The target is Protein yippee-like, from Bilateria.

Target sequence: MGRLFLEHLGGTRLFSCTNCDVFLTNRSELVSTRFTGATGRAFLFNKVVNLDFGEVQDRIMLTGRHMVRDVSCKKCKVKLGWMYEFATDESQRYKEGRVILERALITESEGFPENVVKNQETDTSPAVSSH

Starting nanobody, numbered sequentially along its chain: QVQLQESGGGLVQAGSSLRLACAATGSTFSEYNMGWYRQAPGKQRGMVAIILTLGFTNYADSVKGRFTISRDNAKNTVYLQMNSLKPEDTATYYCHASDIESIDPSYKRPEYWGQGTQVTVSS

Predicted starting complex, target first:
């Protein structure tokens, strides 16, 4: 079995993995752009698909203690950010279950397939289309 | 850099409504996450509601469904509409603004607080 089972949320203004073009999320899921990660600016999303999750890690941040999991692209395995599993402080609880994707590692496109110039289908994963 | 001024507090009867406003002066209001916190006598200051730069909101469980936070970037103002007030809502209400969050623990995240406005709810 060589085919991945990939999901799509629909919508317009899509975000995909910059390395392999797999669909991740759309702009309607964007909660905040006011984060930074290892590569610079990072975005918080309500829902992201086609990820693998790492082990739970304990992190001490300026906003308090958090537990997170690294997130990686399900297809190409590149680390893309992290997911908040738990936040100690009530003011930070809104992050729980939500995913950070680093801006440098994702590409925004319109609601067409993965890119305007359709690439060859070397991997028959689902086409990115939101109609 | 950002200065916050609350208004709209007062003494009201249980079941009444109030609308708090927090006017911000200084640059870049639209780049800050805003929030309302409250502190009752003998209690620690606690989150009431937050609103992020893109409009996402979150509420303390004790106020969910009764309070609504909103922001008007054109007026550099954040509001708290408080409906169905209870004596337990009596507190000093503080406006809060915060900047970008980093995973680097050495990064100092700017935060700004207003002076507070008193809300007293009598039974």
């Amino acid at each position: 079995m060589g085919r991945l089972f990939l999901e799509h949320l629909g919508g317009t203004r899509l975000f995909s993995c910059t390395n392999c073009d797999v669909f991740l999320t759309n702009r309607s899921e964007l909660v905040s752009t006011r984060f930074t990660g290892a590569t610079g600016r990072a975005f918080l999303f309500n829902k992201v698909v086609n990820l693998d999750f790492g082990e739970v890690q304990d992190r001490i941040m300026l906003t308090g203690r958090h537990m997170v999991r690294d997130v990686s692209c399900k297809k190409c395995k590149v680390k893309l950010g992290w997911m908040y599993e738990f936040a100690t402080d009530e003011s930070q609880r809104y992050k729980e279950g939500r995913v950070i994707l680093e801006r440098a590692l994702i590409t925004e496109s319109e609601g067409f397939p993965e890119n305007v110039v359709k690439n060859q289908e070397t991997d028959t994963s689902p086409a990115v289309s939101s109609h | 850099q950002v200065q916050l001024q609350e208004s709209g507090g007062g003494l009201v009867q249980a079941g009444s409504s109030l609308r708090l406003a927090c006017a911000a002066t200084g640059s870049t209001f639209s780049e800050y996450n805003m929030g309302w916190y409250r502190q009752a006598p003998g209690k620690q200051r606690g989150m009431v509601a937050i609103i992020l730069t893109l409009g996402f909101t979150n509420y303390a469980d004790s106020v969910k469904g009764r309070f609504t936070i909103s922001r008007d970037n054109a007026k550099n103002t954040v509001y708290l509409q408080m409906n169905s007030l209870k004596p337990e809502d009596t507190a000093t209400y503080y406006c809060h603004a915060s900047d970008i969050e980093s995973i680097d623990p050495s990064y100092k995240r700017p935060e700004y607080w207003g002076q507070g406005t008193q809300v007293t709810v009598s039974s």

Every structure and binding effect described here is inferred by computation, and none has been observed experimentally.

Step 1 makes the change I100M in CDR3, where the isoleucine rests against target R34, F35, T36 and R41. Ranked against the starting design, which binds more strongly?

Prediction: The variant appears much stronger and becomes the running best. Methionine touches the same residues, so the contacts do not explain the gain. Its flexible, unbranched side chain may fit this surface more comfortably.

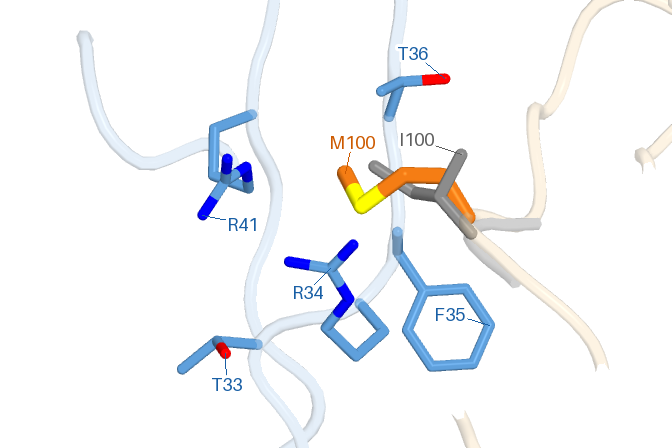
Binder change I100M beside target R34, F35, T36 and R41, with the old side chain gray, the new one orange and target residues blue. Dashes in these pictures mark polar contacts in a single prediction; the text counts only contacts that most of the models share.

Step 2 combines E31L, F56V and K108Q. In CDR1, E31 makes a salt bridge and a backbone hydrogen bond with target R34. In CDR2, F56 lies against target V31, Y94 and R98, while K108 in CDR3 grazes target L62. Does this variant retain, exceed or fall short of the running best's binding?

Prediction: It falls far short and is dropped. Binder L31 only brushes R34, and V56 reaches only V31. Losing both a charge pair and nonpolar coverage probably accounts for the decline.

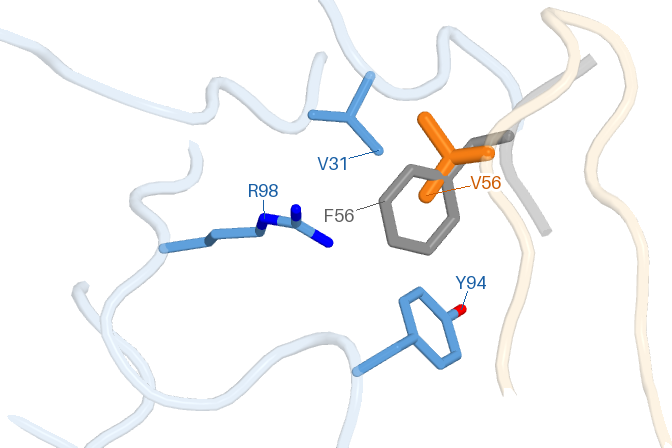
Binder change F56V beside target V31, Y94 and R98.

Step 3 tries L54F, F56I and E101D. In CDR2, L54 touches target L30 and F56 covers the patch around target Y94. In CDR3, E101 pairs backbones with target R34 and T36, rests on F35, hydrogen-bonds to T63 and forms a salt bridge with K95. How does binding shift, if at all?

Prediction: It shifts sharply downward, so the running best stands. No reliable bound arrangement emerges. Aspartate may be too short for glutamate's partners, but either CDR2 change could also be responsible.

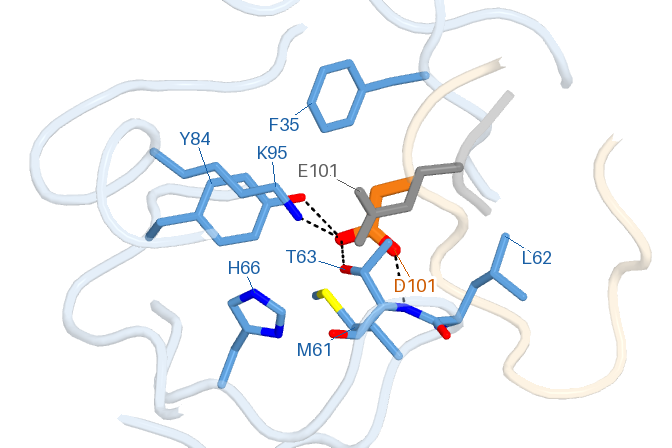
Binder change E101D beside target F35, T63 and K95.

Step 4 brings N58S, I103Q and Y107F. In CDR2, N58 contacts target Y94. In CDR3, I103 pairs backbones with target T36 and touches G37, R59 and W82, while Y107 skims target L62. Is the variant predicted to strengthen or weaken binding?

Prediction: It strengthens binding, and all three changes carry forward. Q103 stays against R59 and W82 and adds a hydrogen bond to R59, while S58 and F107 make only faint contact. A polar tip plausibly suits the neighbouring arginine, though its contribution is not isolated.

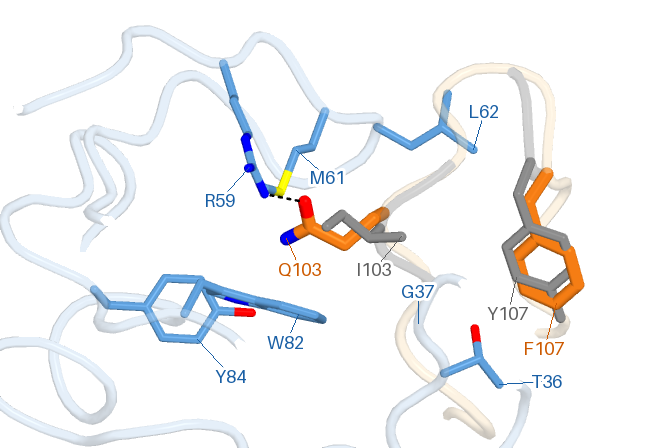
Binder changes I103Q and Y107F beside target T36, R59, L62 and W82.

Step 5 is N33D, at a CDR1 position that just reaches target R34. How would you characterise its impact on the bound state?

Prediction: The bound state is destabilised, and N33 stays. Aspartate forms no salt bridge with R34, and binder F107 settling against target L62 does not rescue the design. The added charge may lose contact with water without gaining a partner.

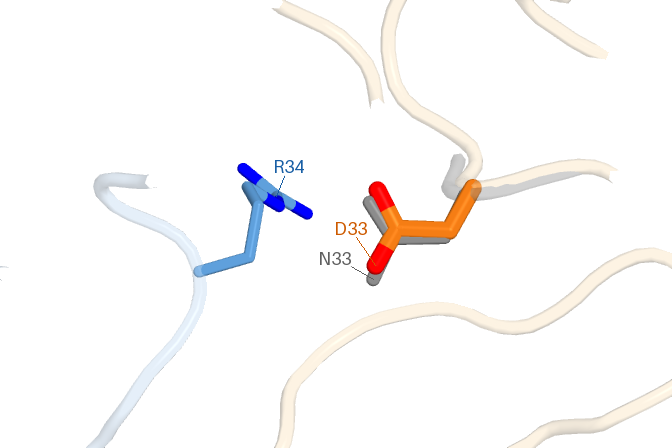
Binder change N33D beside target R34.

Step 6 is S106G, at a CDR3 serine with no lasting target contact. Ranked against the running best, which binds more strongly?

Prediction: The running best does, and it is kept. Glycine makes no lasting contact either, so the interface offers no explanation. Any effect may come through the loop's shape or flexibility.

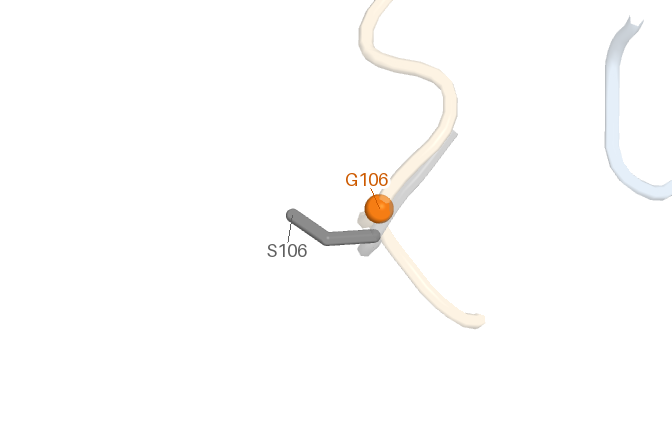
Close-up of binder change S106G.

Step 7 combines T53A, F56L, S98V and S106G. In CDR2, T53 touches target R34, and F56 covers target V31, Y94 and R98. Binder S98 and S106, both in CDR3, have no steady partners. Does the variant retain, exceed or fall short of the running best's binding?

Prediction: It exceeds it, and all four changes are adopted. L56 keeps phenylalanine's partners, suggesting that this patch does not require an aromatic ring. A53 and V98 have no steady contact, and G106 grazes target L62. Elsewhere, binder L54 gains target V31 and D99 gains a backbone hydrogen bond to R34, although framework D61 approaches the like-charged target E90. The binder may seat better overall, but no single change can take the credit.

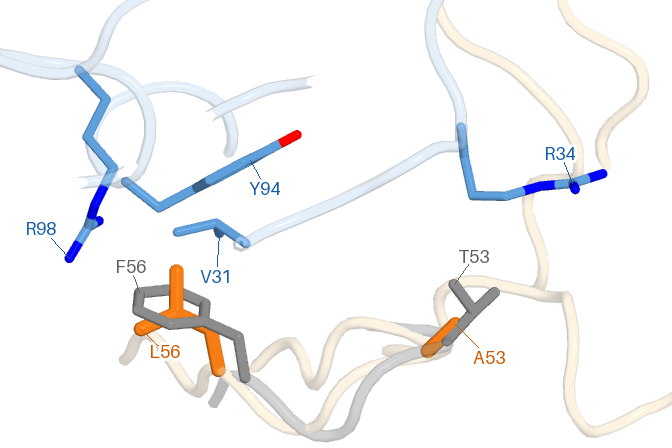
Binder changes F56L and T53A beside target V31, R34, Y94 and R98.

Step 8 tries L56H, M100E, P105L and R109T. L56 covers target V31, Y94 and R98. In CDR3, M100 lies on target R34 and F35, P105 on M61, and R109 on T63. Which way does binding move, if it moves?

Prediction: It moves far downward, and the variant is discarded. The binder shifts position: H56 keeps only V31, E100 keeps only F35, L105 moves to T36 and G37, and T109 loses contact. Backbone hydrogen bonds from binder E31 and E101 also disappear. Polar replacements at the nonpolar positions 56 and 100 are plausible causes, as is removing the proline that stiffens the loop.

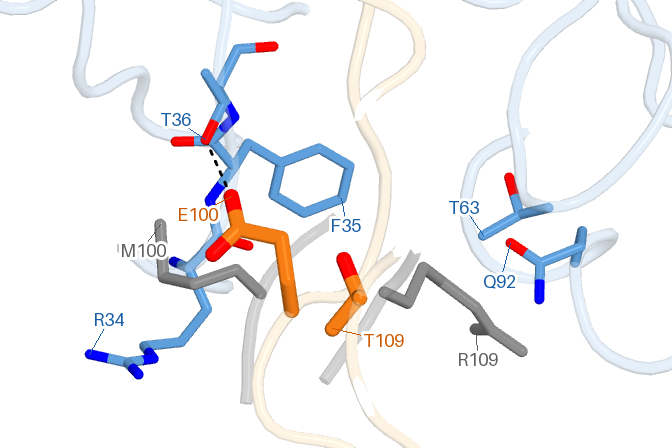
Binder changes M100E and R109T beside target R34, F35 and T63.

Step 9 is G106S, restoring serine where glycine brushes target L62. Is this predicted to strengthen or weaken binding?

Prediction: Neither; binding stays about the same, and G106 remains. Serine has no steady contact. Glycine therefore probably did not drive the gain in step 7, and its cost in step 6 seems to depend on the surrounding sequence.

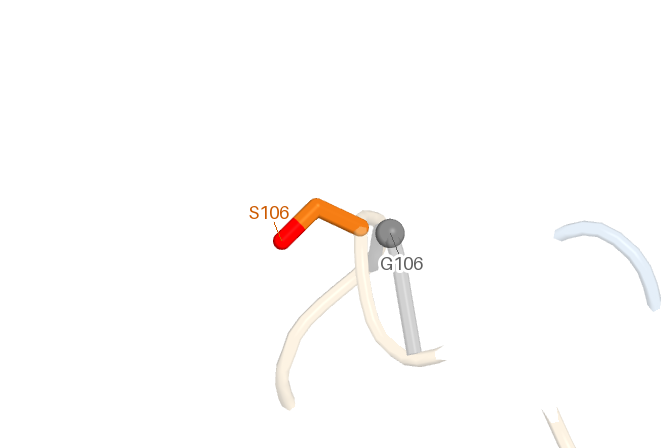
Close-up of binder change G106S.

Step 10 combines L54W, L56Q, S102V and Q103L. The leucines together cover target L30, V31, Y94 and R98. In CDR3, S102 hydrogen-bonds to target T36, while Q103 pairs backbones with T36 and touches G37 and W82. What is the impact on the bound state?

Prediction: It is greatly destabilised, and the running best holds. The variant cannot be placed with confidence, so the cause is uncertain. Valine lacks serine's hydroxyl, tryptophan may crowd its site, and glutamine is less suited to nonpolar packing.

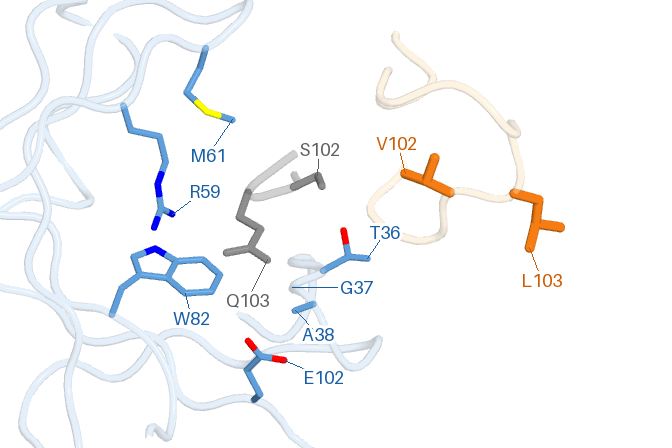
Binder changes Q103L and S102V, overlaid on the running best's pose, beside target T36, G37 and W82.

Step 11 makes L54I, M100I, G106Q and F107L. L54 contacts target L30 and V31, M100 contacts target R34 and F35, and G106 and F107 skim target L62. Which ranks as the stronger binder, this variant or the running best?

Prediction: The running best, by a wide margin, so nothing is adopted. I54 keeps only V31, and the unchanged L56 loses its whole patch. Q106 has no steady partner, and L107 grazes T36. I100 adds contact with T36, yet step 1 already favored methionine. Loosened CDR2 packing probably adds to the loss.

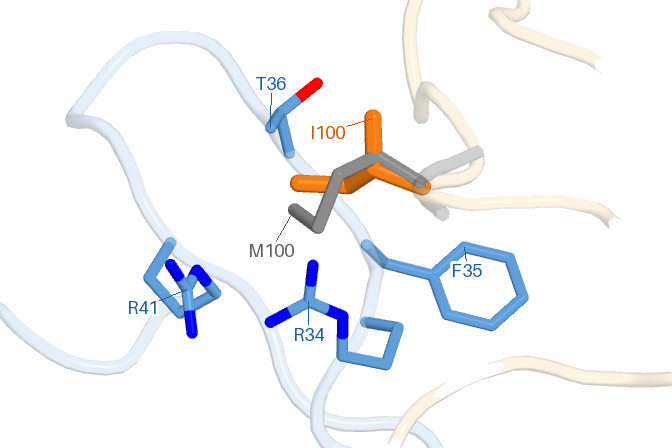
Binder change M100I beside target R34, F35 and T36.

Step 12 alters CDR3 with M100A, S102R, F107W and R109T. The existing residues respectively lie on target R34 and F35, hydrogen-bond to T36, graze L62 and touch T63. Is the running best's binding retained, exceeded or missed?

Prediction: The variant falls well short and is set aside, with no dependable model of the complex. Alanine removes most of methionine's packing surface, and arginine may be too large for serine's place, though neither effect is isolated.

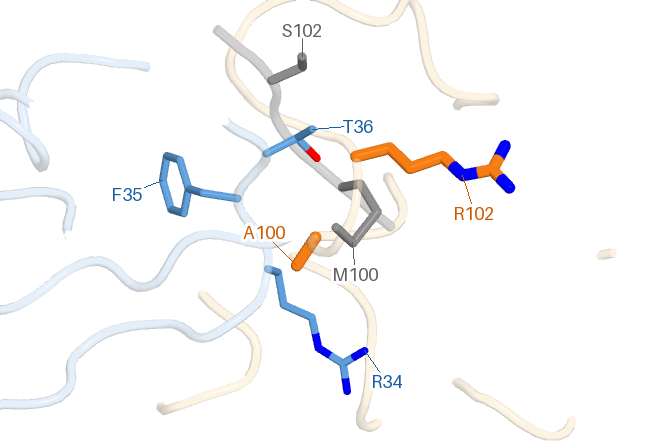
Binder changes M100A and S102R beside target R34, F35 and T36.

Step 13 tries L54F, S102I, D104Y and R109K. L54 rests on target L30 and V31. In CDR3, S102 bonds to target T36, D104 brushes M61, and R109 touches T63. Can you tell how binding shifts, if at all?

Prediction: It shifts steeply downward, leaving the running best in place. The bound position is unresolved. As in step 10, an aromatic residue at 54 accompanies loss of the hydroxyl at 102, and either could be costly.

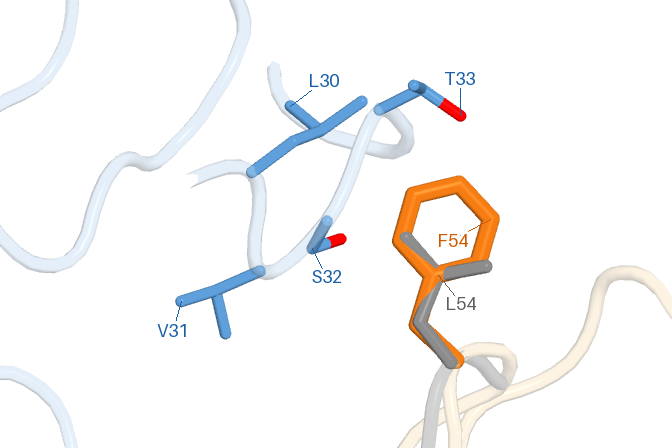
Binder change L54F beside target L30 and V31.

Step 14 is Q103D, where glutamine pairs backbones with target T36 and contacts G37 and W82. Is it predicted to strengthen or weaken binding?

Prediction: Neither; binding is about level, and Q103 stays. Aspartate forms a salt bridge with target R59, hydrogen-bonds to W82 and Y84, and touches M61. However, the backbone pairing with T36 goes, along with a backbone bond from binder E101 to T36 and the contact of P105 with M61. Gains and losses seem to cancel.

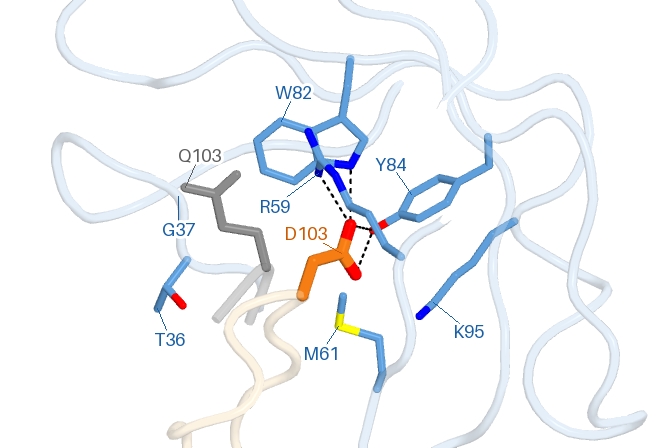
Binder change Q103D beside target T36, R59, M61, W82 and Y84.

Step 15 combines L54F, L56E, D99E and E101R. The leucines cover target L30, V31, Y94 and R98. In CDR3, D99 makes a salt bridge and a backbone hydrogen bond with target R34, while E101 pairs backbones with R34 and T36 and rests on F35. How is the bound state affected?

Prediction: It is strongly destabilised, and the changes are rejected. No trustworthy arrangement is found. Arginine at 101 would bring positive charge near target R34 and K95, and glutamate at 56 would put charge into a packing site, but these remain conjectures.

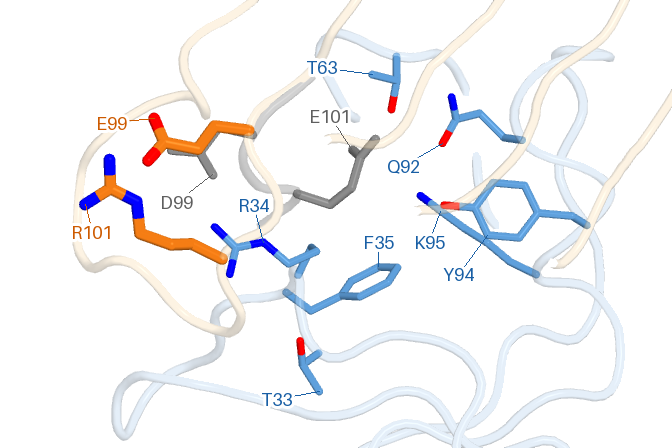
Binder changes E101R and D99E, overlaid on the running best's pose, beside target R34, F35 and K95.

The overall best is the design from step 7, carrying T53A, F56L, N58S, S98V, I100M, I103Q, S106G and Y107F. It has a confidently modelled interface and is predicted to bind far better than the start.

Final sequence: QVQLQESGGGLVQAGSSLRLACAATGSTFSEYNMGWYRQAPGKQRGMVAIILALGLTSYADSVKGRFTISRDNAKNTVYLQMNSLKPEDTATYYCHAVDMESQDPGFKRPEYWGQGTQVTVSS

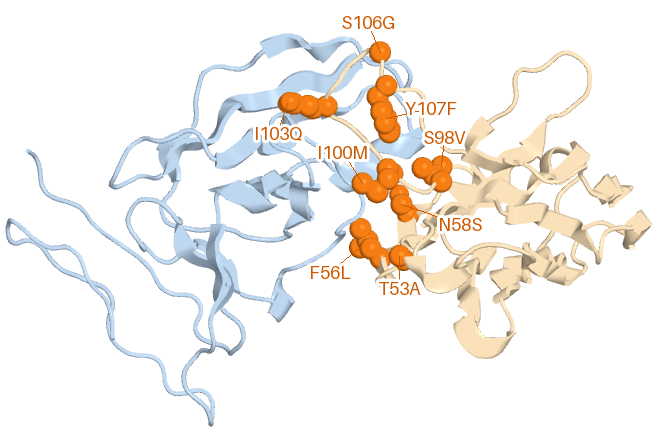
The final complex, with the target pale blue, the binder pale orange and side chains that differ from the start as orange spheres.

The predictions favor a binder whose CDR3 runs along the target's R34 to T36 loop and hydrogen-bonds to its backbone. Binder E31 and D99 supply acidic partners for R34, E101 pairs with the loop, and the small hydroxyl side chain of S102 bonds to T36. Methionine at 100 is the clearest single gain. Position 103 accepts glutamine or aspartate near target R59 and W82, while P105 and R109 rest on target M61 and T63.

Alongside this, the models favor nonpolar coverage: leucines at 54 and 56 against target L30, V31, Y94 and R98, supported by binder I50 and L52 on Y94 and framework M47 on target E90 and S91. They disfavor aspartate at 33 and a return to isoleucine at 100. Aromatic residues at 54, polar or beta-branched residues at 56, and replacements of E101 or S102 also look best avoided, although that evidence comes only from combined changes.